The starting design is a 68-residue minibinder of three helices, directed at a bacterial DUF721 domain-containing protein.

Target sequence: MEKLNQSIKTLLNNHGLEKGVQQNTAVVVWDAVVGEKVSQNTKPISVEHGVITVSVSNPTWRQELLFKQQDIIKQLNNKLGKNTIKEIRFI

Starting design: SLEREREIIEEVLEQVRAIVLVIKQIKSEGEARAIKAKLLRKIEEDFKDFDPASYSELIARVRELLSQ

The predicted pose of the binder on its target:
């Protein structure tokens, strides 16, 4: 049996939006994935071509997040259910 | 159950939030409005058998997200 979400997925496919929605879900779930402390110091902006762009409030957090980048990517893709995100661009 | 319906509401809203981000990138206002209308209609049809309070909550929150 199709999940309740299947009719929405069909609508997205009919309009060519499914890939864009899959990627932009990373923006929506960012806070849940990275936790309260990181989310208070970051703002996900956009996703293009598997690259999520994230604004970071200060250089200390930028260094911390660079160190954790691969773990964060793994957690995002686990939440998304696909290897959708390949890189985080910190700005 | 009402607990299960509440979980489903949050899952749908997560998807709607991601869809809104993509819709904002559509240049044609007419196309964007048409997609929003189709999305709302599908949600109304798919969830019409929910508890009336759960249904009302879902539709109100979807309309709010689509009005951004």
């Amino acid at each position: 049996m199709e999940k309740l979400n299947q009719s929405i997925k069909t609508l997205l496919n009919n309009h060519g939006l499914e890939k864009g929605v899959q990627q932009n879900t990373a923006v929506v779930v960012w806070d849940a994935v990275v936790g309260e402390k990181v989310s208070q110091n970051t703002k996900p902006i956009s996703v293009e071509h598997g690259v999520i762009t994230v604004s970071v409030s200060n250089p200390t957090w930028r260094q911390e997040l660079l160190f954790k980048q691969q773990d964060i990517i793994k957690q995002l893709n686990n939440k998304l259910g696909k290897n959708t995100i390949k890189e985080i661009r910190f700005i | 159950s009402l607990e299960r319906e509440r979980e489903i509401i949050e899952e749908v809203l997560e998807q709607v939030r991601a869809i809104v981000l993509v819709i904002k990138q559509i240049k044609s206002e007419g196309e964007a409005r048409a997609i929003k209308a189709k999305l709302l209609r599908k949600i109304e049809e798919d969830f019409k058998d929910f508890d009336p309070a759960s249904y009302s909550e879902l539709i109100a929150r979807v309309r709010e997200l689509l009005s951004q």

The binder's first two helices lie against a helical, largely hydrophobic site near the target's N-terminus. From helix 1, Ala18, Ile19, Leu21 and Val22 cover a patch that includes target Leu12, Leu17, Val21, Asn24, Thr25 and Val27, while Glu14 and Arg17 reach target Val29 and Val28. From helix 2, Ile35, Lys38, Leu39, Lys42 and Phe47 run along target Leu17, His15, Leu11, Ile8 and Leu4. All structures and effects on binding described here are computed, not measured.

Each variant is built on the best design so far, called the reference, and compared with it. Substitutions always refer to the binder.

Next to the starting design, the Ala18Leu/Lys38Tyr/Leu39Met variant is predicted to bind the target far worse. In the reference, Ala18 rests on target Thr25, Lys38 lies against target Leu11 and hydrogen bonds to His15, and Leu39 meets target Ile8 and Leu11. The variant cannot be placed reliably, so its contacts are unknown. Larger or differently shaped side chains may disturb a close fit, but no single substitution can be blamed.

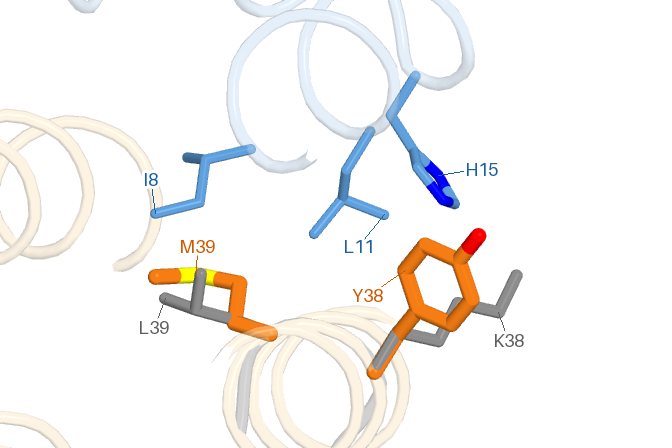
Lys38Tyr and Leu39Met, laid onto the reference pose near target Ile8, Leu11 and His15, with old side chains in gray, new ones in orange and target residues in blue. Dashes in these pictures mark polar contacts in a single prediction; a bond that most other predictions lack is treated as absent in the text.

The model indicates that Lys36Ser/Lys42Arg strengthens the interface. Both positions are in helix 2, but position 36 has no lasting contact with the target before or after. Arg42 keeps the lysine's packing against target Leu11 and adds a hydrogen bond to the backbone of target Ser7. Arginine's longer reach and extra hydrogen bond donors are the likely explanation, although the substitutions are not tested apart. Both are carried forward.

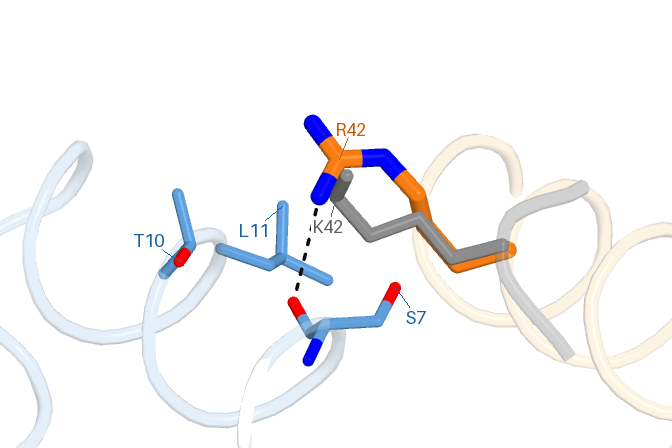
Lys42Arg beside target Ser7, Thr10 and Leu11.

Placed in this new reference, Ala18Asp/Asp46Gly appears strongly unfavorable to predicted binding, and the model finds no dependable arrangement for the complex. Asp46 had been hydrogen bonded to target Ser7, which glycine has no side chain to do. Aspartate at position 18 brings bulk and charge to the spot where a methyl group met target Thr25, and burying a carboxylate is usually costly.

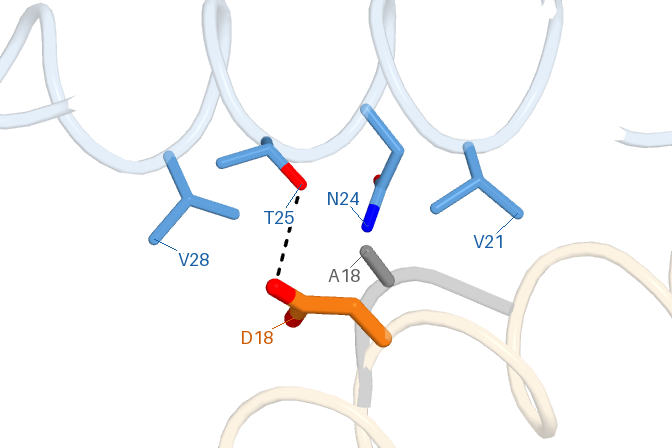
Ala18Asp with target Val21, Asn24, Thr25 and Val28.

Carrying Val22Leu/Leu39His, the binder is expected to interact far more weakly than the reference, again without a trustworthy pose. Val22 normally nestles among target Leu17, Gly20, Val21 and Asn24, where the longer leucine may not fit. Histidine puts a polar ring where Leu39 met the target's hydrophobic Ile8 and Leu11. Either change could account for the loss.

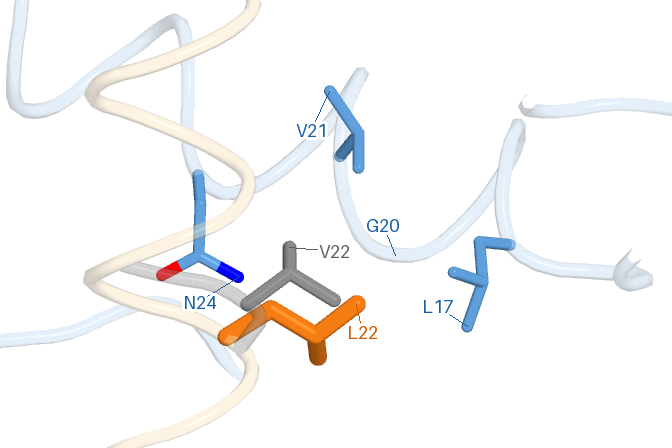
Val22Leu among target Leu17, Gly20, Val21 and Asn24.

The complex formed with the binder bearing Ser54Leu is likely no different from the reference in modelled strength. Position 54 lies in helix 3, and neither side chain engages the target, so the added hydrophobic surface finds no partner there. The reference is unchanged.

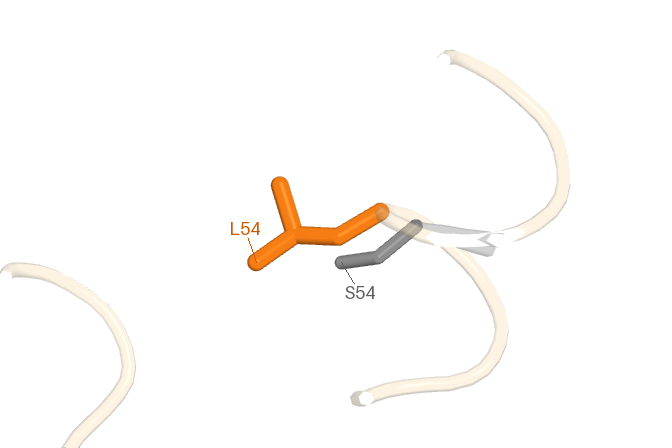
Ser54Leu, with no target residue close enough to draw.

The Asp46Glu variant is computed to bind about as tightly as the reference. The longer acid trades a hydrogen bond to target Ser7 for one to the backbone of target Met1, and also leans on target Leu4. Nearby, binder Val12 and Phe47 pick up target Met1, while binder Val12 loses target Leu4 and binder Leu39 loses target Leu11. These exchanges seem to cancel, and the substitution is not kept.

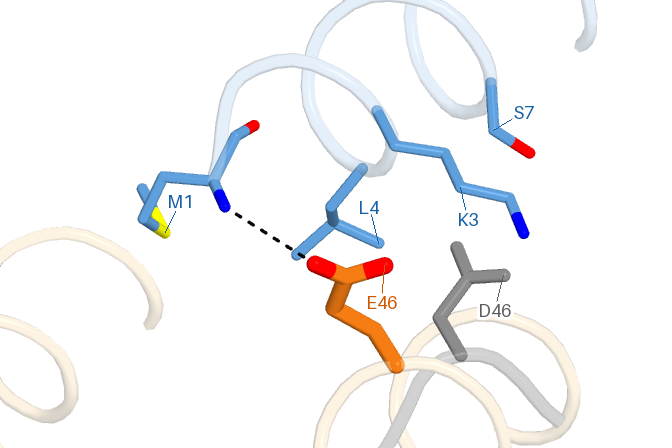
Asp46Glu near target Met1, Lys3, Leu4 and Ser7.

Compared with the reference, the Glu14Ile variant is predicted to bind better. At this helix 1 position, glutamate lay against target Val29, whereas isoleucine settles on target Val28. Valine side chains offer a carboxylate no polar partner, so a branched hydrocarbon is plausibly the better match. Because the substitution is made alone, the gain can be assigned to it, and Ile14 joins the reference.

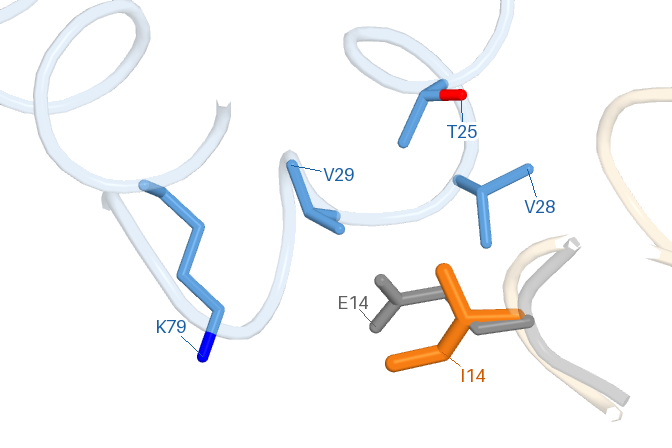
Glu14Ile with target Thr25, Val28, Val29 and Lys79.

According to the model, Arg17Tyr/Ile19Val/Arg42Ser greatly weakens the interface. Tyr17 still meets target Val28, and Val19 still meets target Leu12 and Val21, though with one carbon less to fill the space. The clearest change is at position 42, where serine gives up both the packing on target Leu11 and the hydrogen bond, and only grazes target Ser7. That loss probably contributes, but the helix 1 substitutions may also matter, since keeping the same neighbors does not guarantee the same fit.

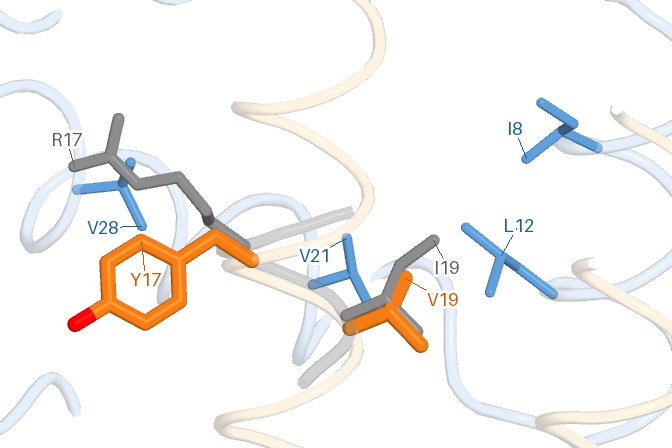
Ile19Val and Arg17Tyr with target Ile8, Leu12, Val21 and Val28.

Introducing Ile14Phe/Arg42Glu seems unfavorable to predicted binding. Phe14 spreads over target Thr25, Val28 and Val29, a wider footprint than the isoleucine's. Glu42 touches target Ser7 but loses the hydrogen bond and the contact with target Leu11. The cost at position 42 may outweigh any benefit from the ring, whose own effect remains unknown.

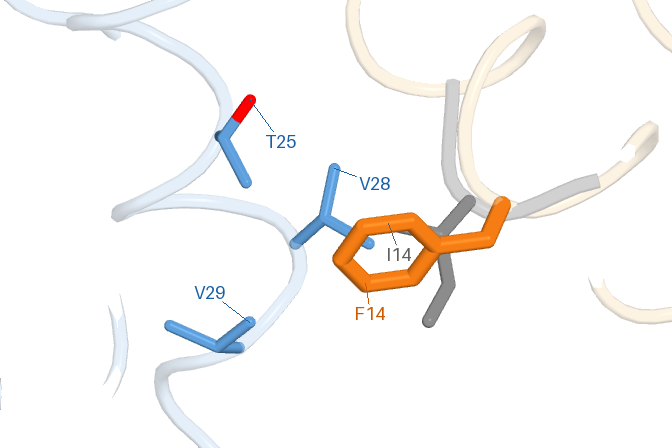
Ile14Phe against target Thr25, Val28 and Val29.

With Lys38Gln/Asp46Gly/Glu57Ser, the binder forms a stronger predicted interaction than the reference. Gln38 stays against target Leu11 but drops the hydrogen bond to target His15. Gly46 gives up the bond to target Ser7 and only brushes target Met1 and Leu4, and position 57 in helix 3 remains out of contact. Elsewhere, binder Gln15, Ile26 and Arg42 gain packing on target Ile8, Leu17 and Ser7, respectively, while binder Leu39 loses target Leu11.

A small resettling of the binder may more than repay the lost hydrogen bonds, though the credit cannot be divided among the substitutions. All three are carried forward. Since Gly46 is tolerated here, Ala18Asp becomes the likelier cause of the earlier Ala18Asp/Asp46Gly result.

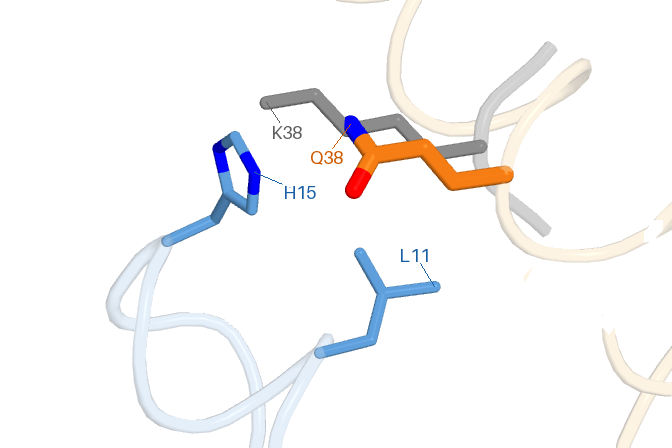
Lys38Gln beside target Leu11 and His15.

The complex containing Glu29Pro is expected to be about as tight as the reference complex. Position 29 makes no steady contact with the target in either form. Proline often disrupts helices, but this one falls near the start of helix 2, where it is more easily accommodated. It is not adopted.

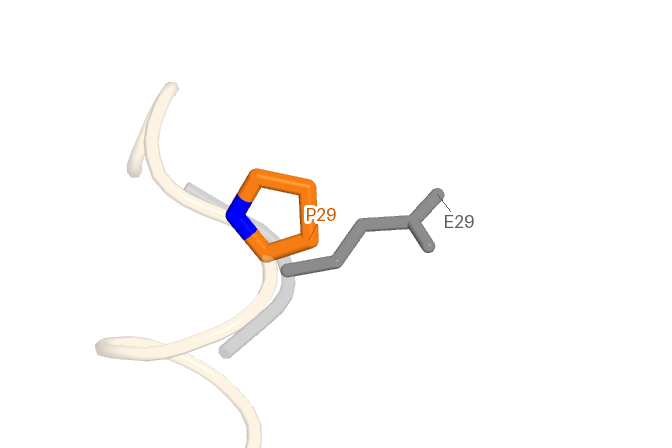
Glu29Pro, with no target residue within drawing range.

The Ile35Met/Ile43Ser variant binds far less tightly than the reference in the prediction. Met35 retains target His15 and Leu17 and also reaches Leu11. Ile43 only skimmed target Leu4 and Ile8, and serine skims Leu4 alone. However, binder Ile26, Leu39 and Arg42 lose their packing on target Leu17, Ile8 and Ser7. One interpretation is that Ile43 supports the binder's own core and helps position helix 2, although methionine could also shift the fit.

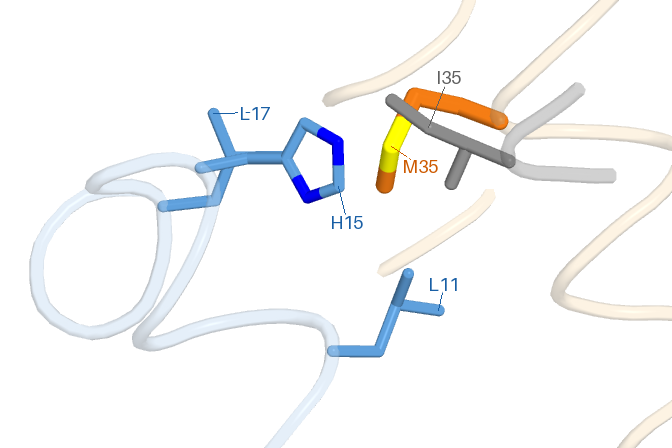
Ile35Met with target Leu11, His15 and Leu17.

Set against the reference, the Arg41Ser/Ser67Ala variant is predicted to bind about equally well. Neither position 41 in helix 2 nor position 67 at the end of helix 3 holds on to the target, before or after. The reference stays as it is.

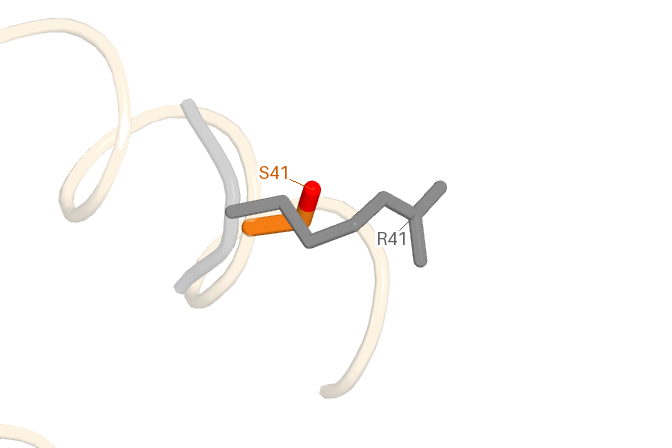
Arg41Ser, with no target residue near enough to show.

The model suggests that Arg42Leu/Phe50Ile leaves the strength of the interface essentially intact. Leu42 cannot make arginine's hydrogen bond to target Ser7, but it lies against target Ser7, Ile8 and Leu11. In the loop after helix 2, Ile50 loses the phenylalanine's contact with target Met1. Hydrophobic packing at position 42 can apparently stand in for the hydrogen bond, and leucine keeps the contact with target Leu11 that serine and glutamate lacked. The pair is not retained.

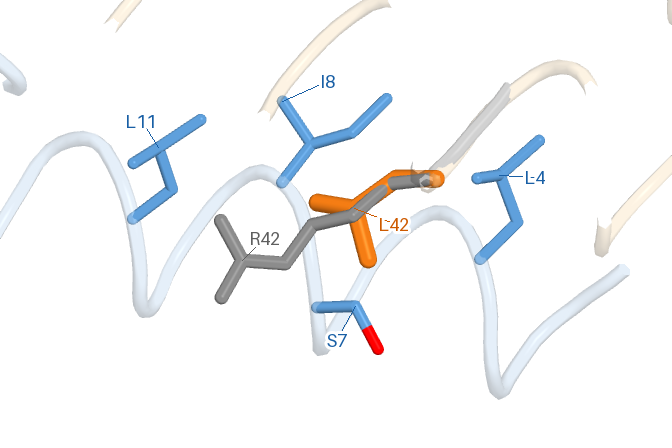
Arg42Leu near target Leu4, Ser7, Ile8 and Leu11.

When placed in the reference, Ala34Ser seems inconsequential for predicted binding. Although it sits next to Ile35 in helix 2, position 34 makes no persistent contact with the target, and the added hydroxyl gains none. Alanine stays.

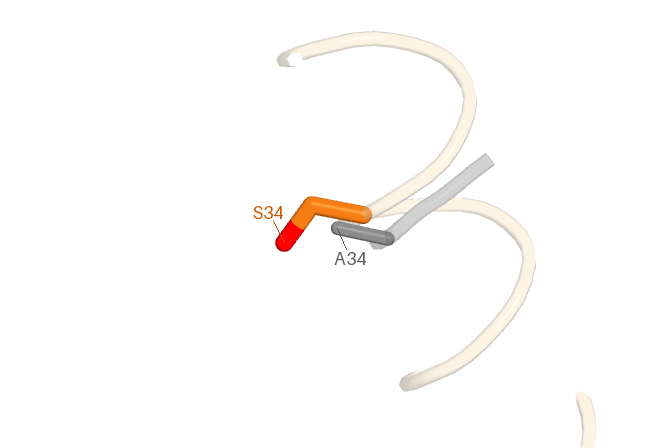
Ala34Ser, with no target residue close enough to include.

Carrying Gln25Lys/Glu29Pro/Glu44Gln, the binder forms a computed interaction that roughly matches that of the reference. Gln25, at the end of helix 1, only grazes target Asn24, and lysine instead grazes target Val47 and Glu48. Its approach to that acidic residue seems too marginal to help. Positions 29 and 44 stay clear of the target, and none of the three is kept.

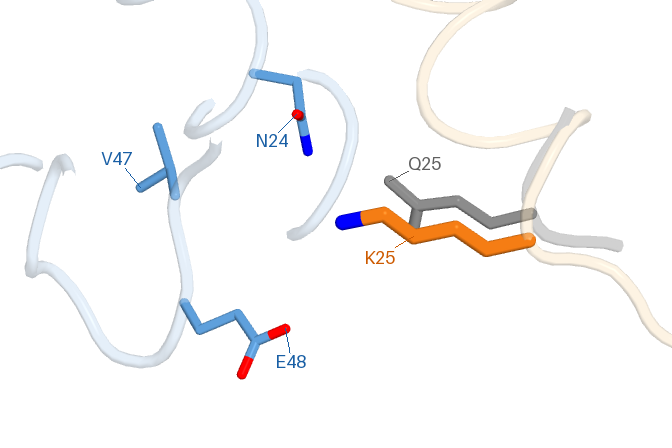
Gln25Lys with target Asn24, Val47 and Glu48.

The complex with the binder bearing Arg17His/Leu21Thr is predicted to be far looser than the reference complex. His17 still lies on target Val28, but the shorter, more polar Thr21 keeps only target Asn24 and loses Val27. Reduced hydrophobic coverage is a plausible cause, and threonine is also less favorable in a helix. Replacing Arg17 may contribute too, as both variants that do so fare poorly.

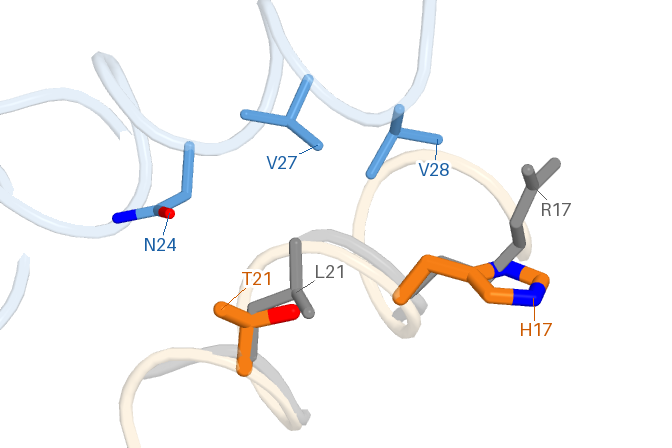
Leu21Thr and Arg17His with target Asn24, Val27 and Val28.

The best design overall combines Glu14Ile, Lys36Ser, Lys38Gln, Lys42Arg, Asp46Gly and Glu57Ser. It has a confidently modelled interface and is predicted to bind far better than the starting design.

Final sequence: SLEREREIIEEVLIQVRAIVLVIKQIKSEGEARAISAQLLRRIEEGFKDFDPASYSSLIARVRELLSQ

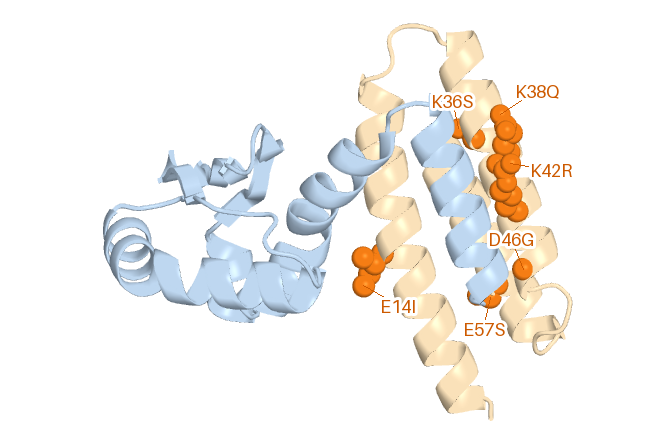
The whole final complex, with the target in pale blue, the binder in pale orange and the side chains that differ from the start as orange spheres.

For this target, the predictions favor a closely fitted hydrophobic face across two helices. On binder helix 1, that means isoleucine rather than glutamate at position 14, against target Val28, and a small alanine at 18, against target Thr25. The best design also keeps Arg17 on target Val28, Ile19 on target Leu12 and Val21, Leu21 on target Asn24 and Val27, and Val22 in the hollow around target Gly20.

On helix 2, the predictions favor keeping Ile35 against target His15 and Leu17, Leu39 against target Ile8, and Ile43 beside them. Position 42 appears to need a side chain that packs on target Leu11, either arginine with its hydrogen bond to target Ser7 or leucine with broader packing. Glutamine at 38 and glycine at 46 are accepted, so the original hydrogen bonds from those positions seem dispensable. In the final model, target His15 is hydrogen bonded to binder Glu31.

The changes to avoid are bulk or charge at binder position 18, enlargement at 22, smaller or more polar residues at 19, 21, 39 and 43, and serine or glutamate at 42. These cautions all come from combined substitutions, so each is an inference. Changes at positions away from the target, such as 29, 34, 41, 54 and 67, make little predicted difference.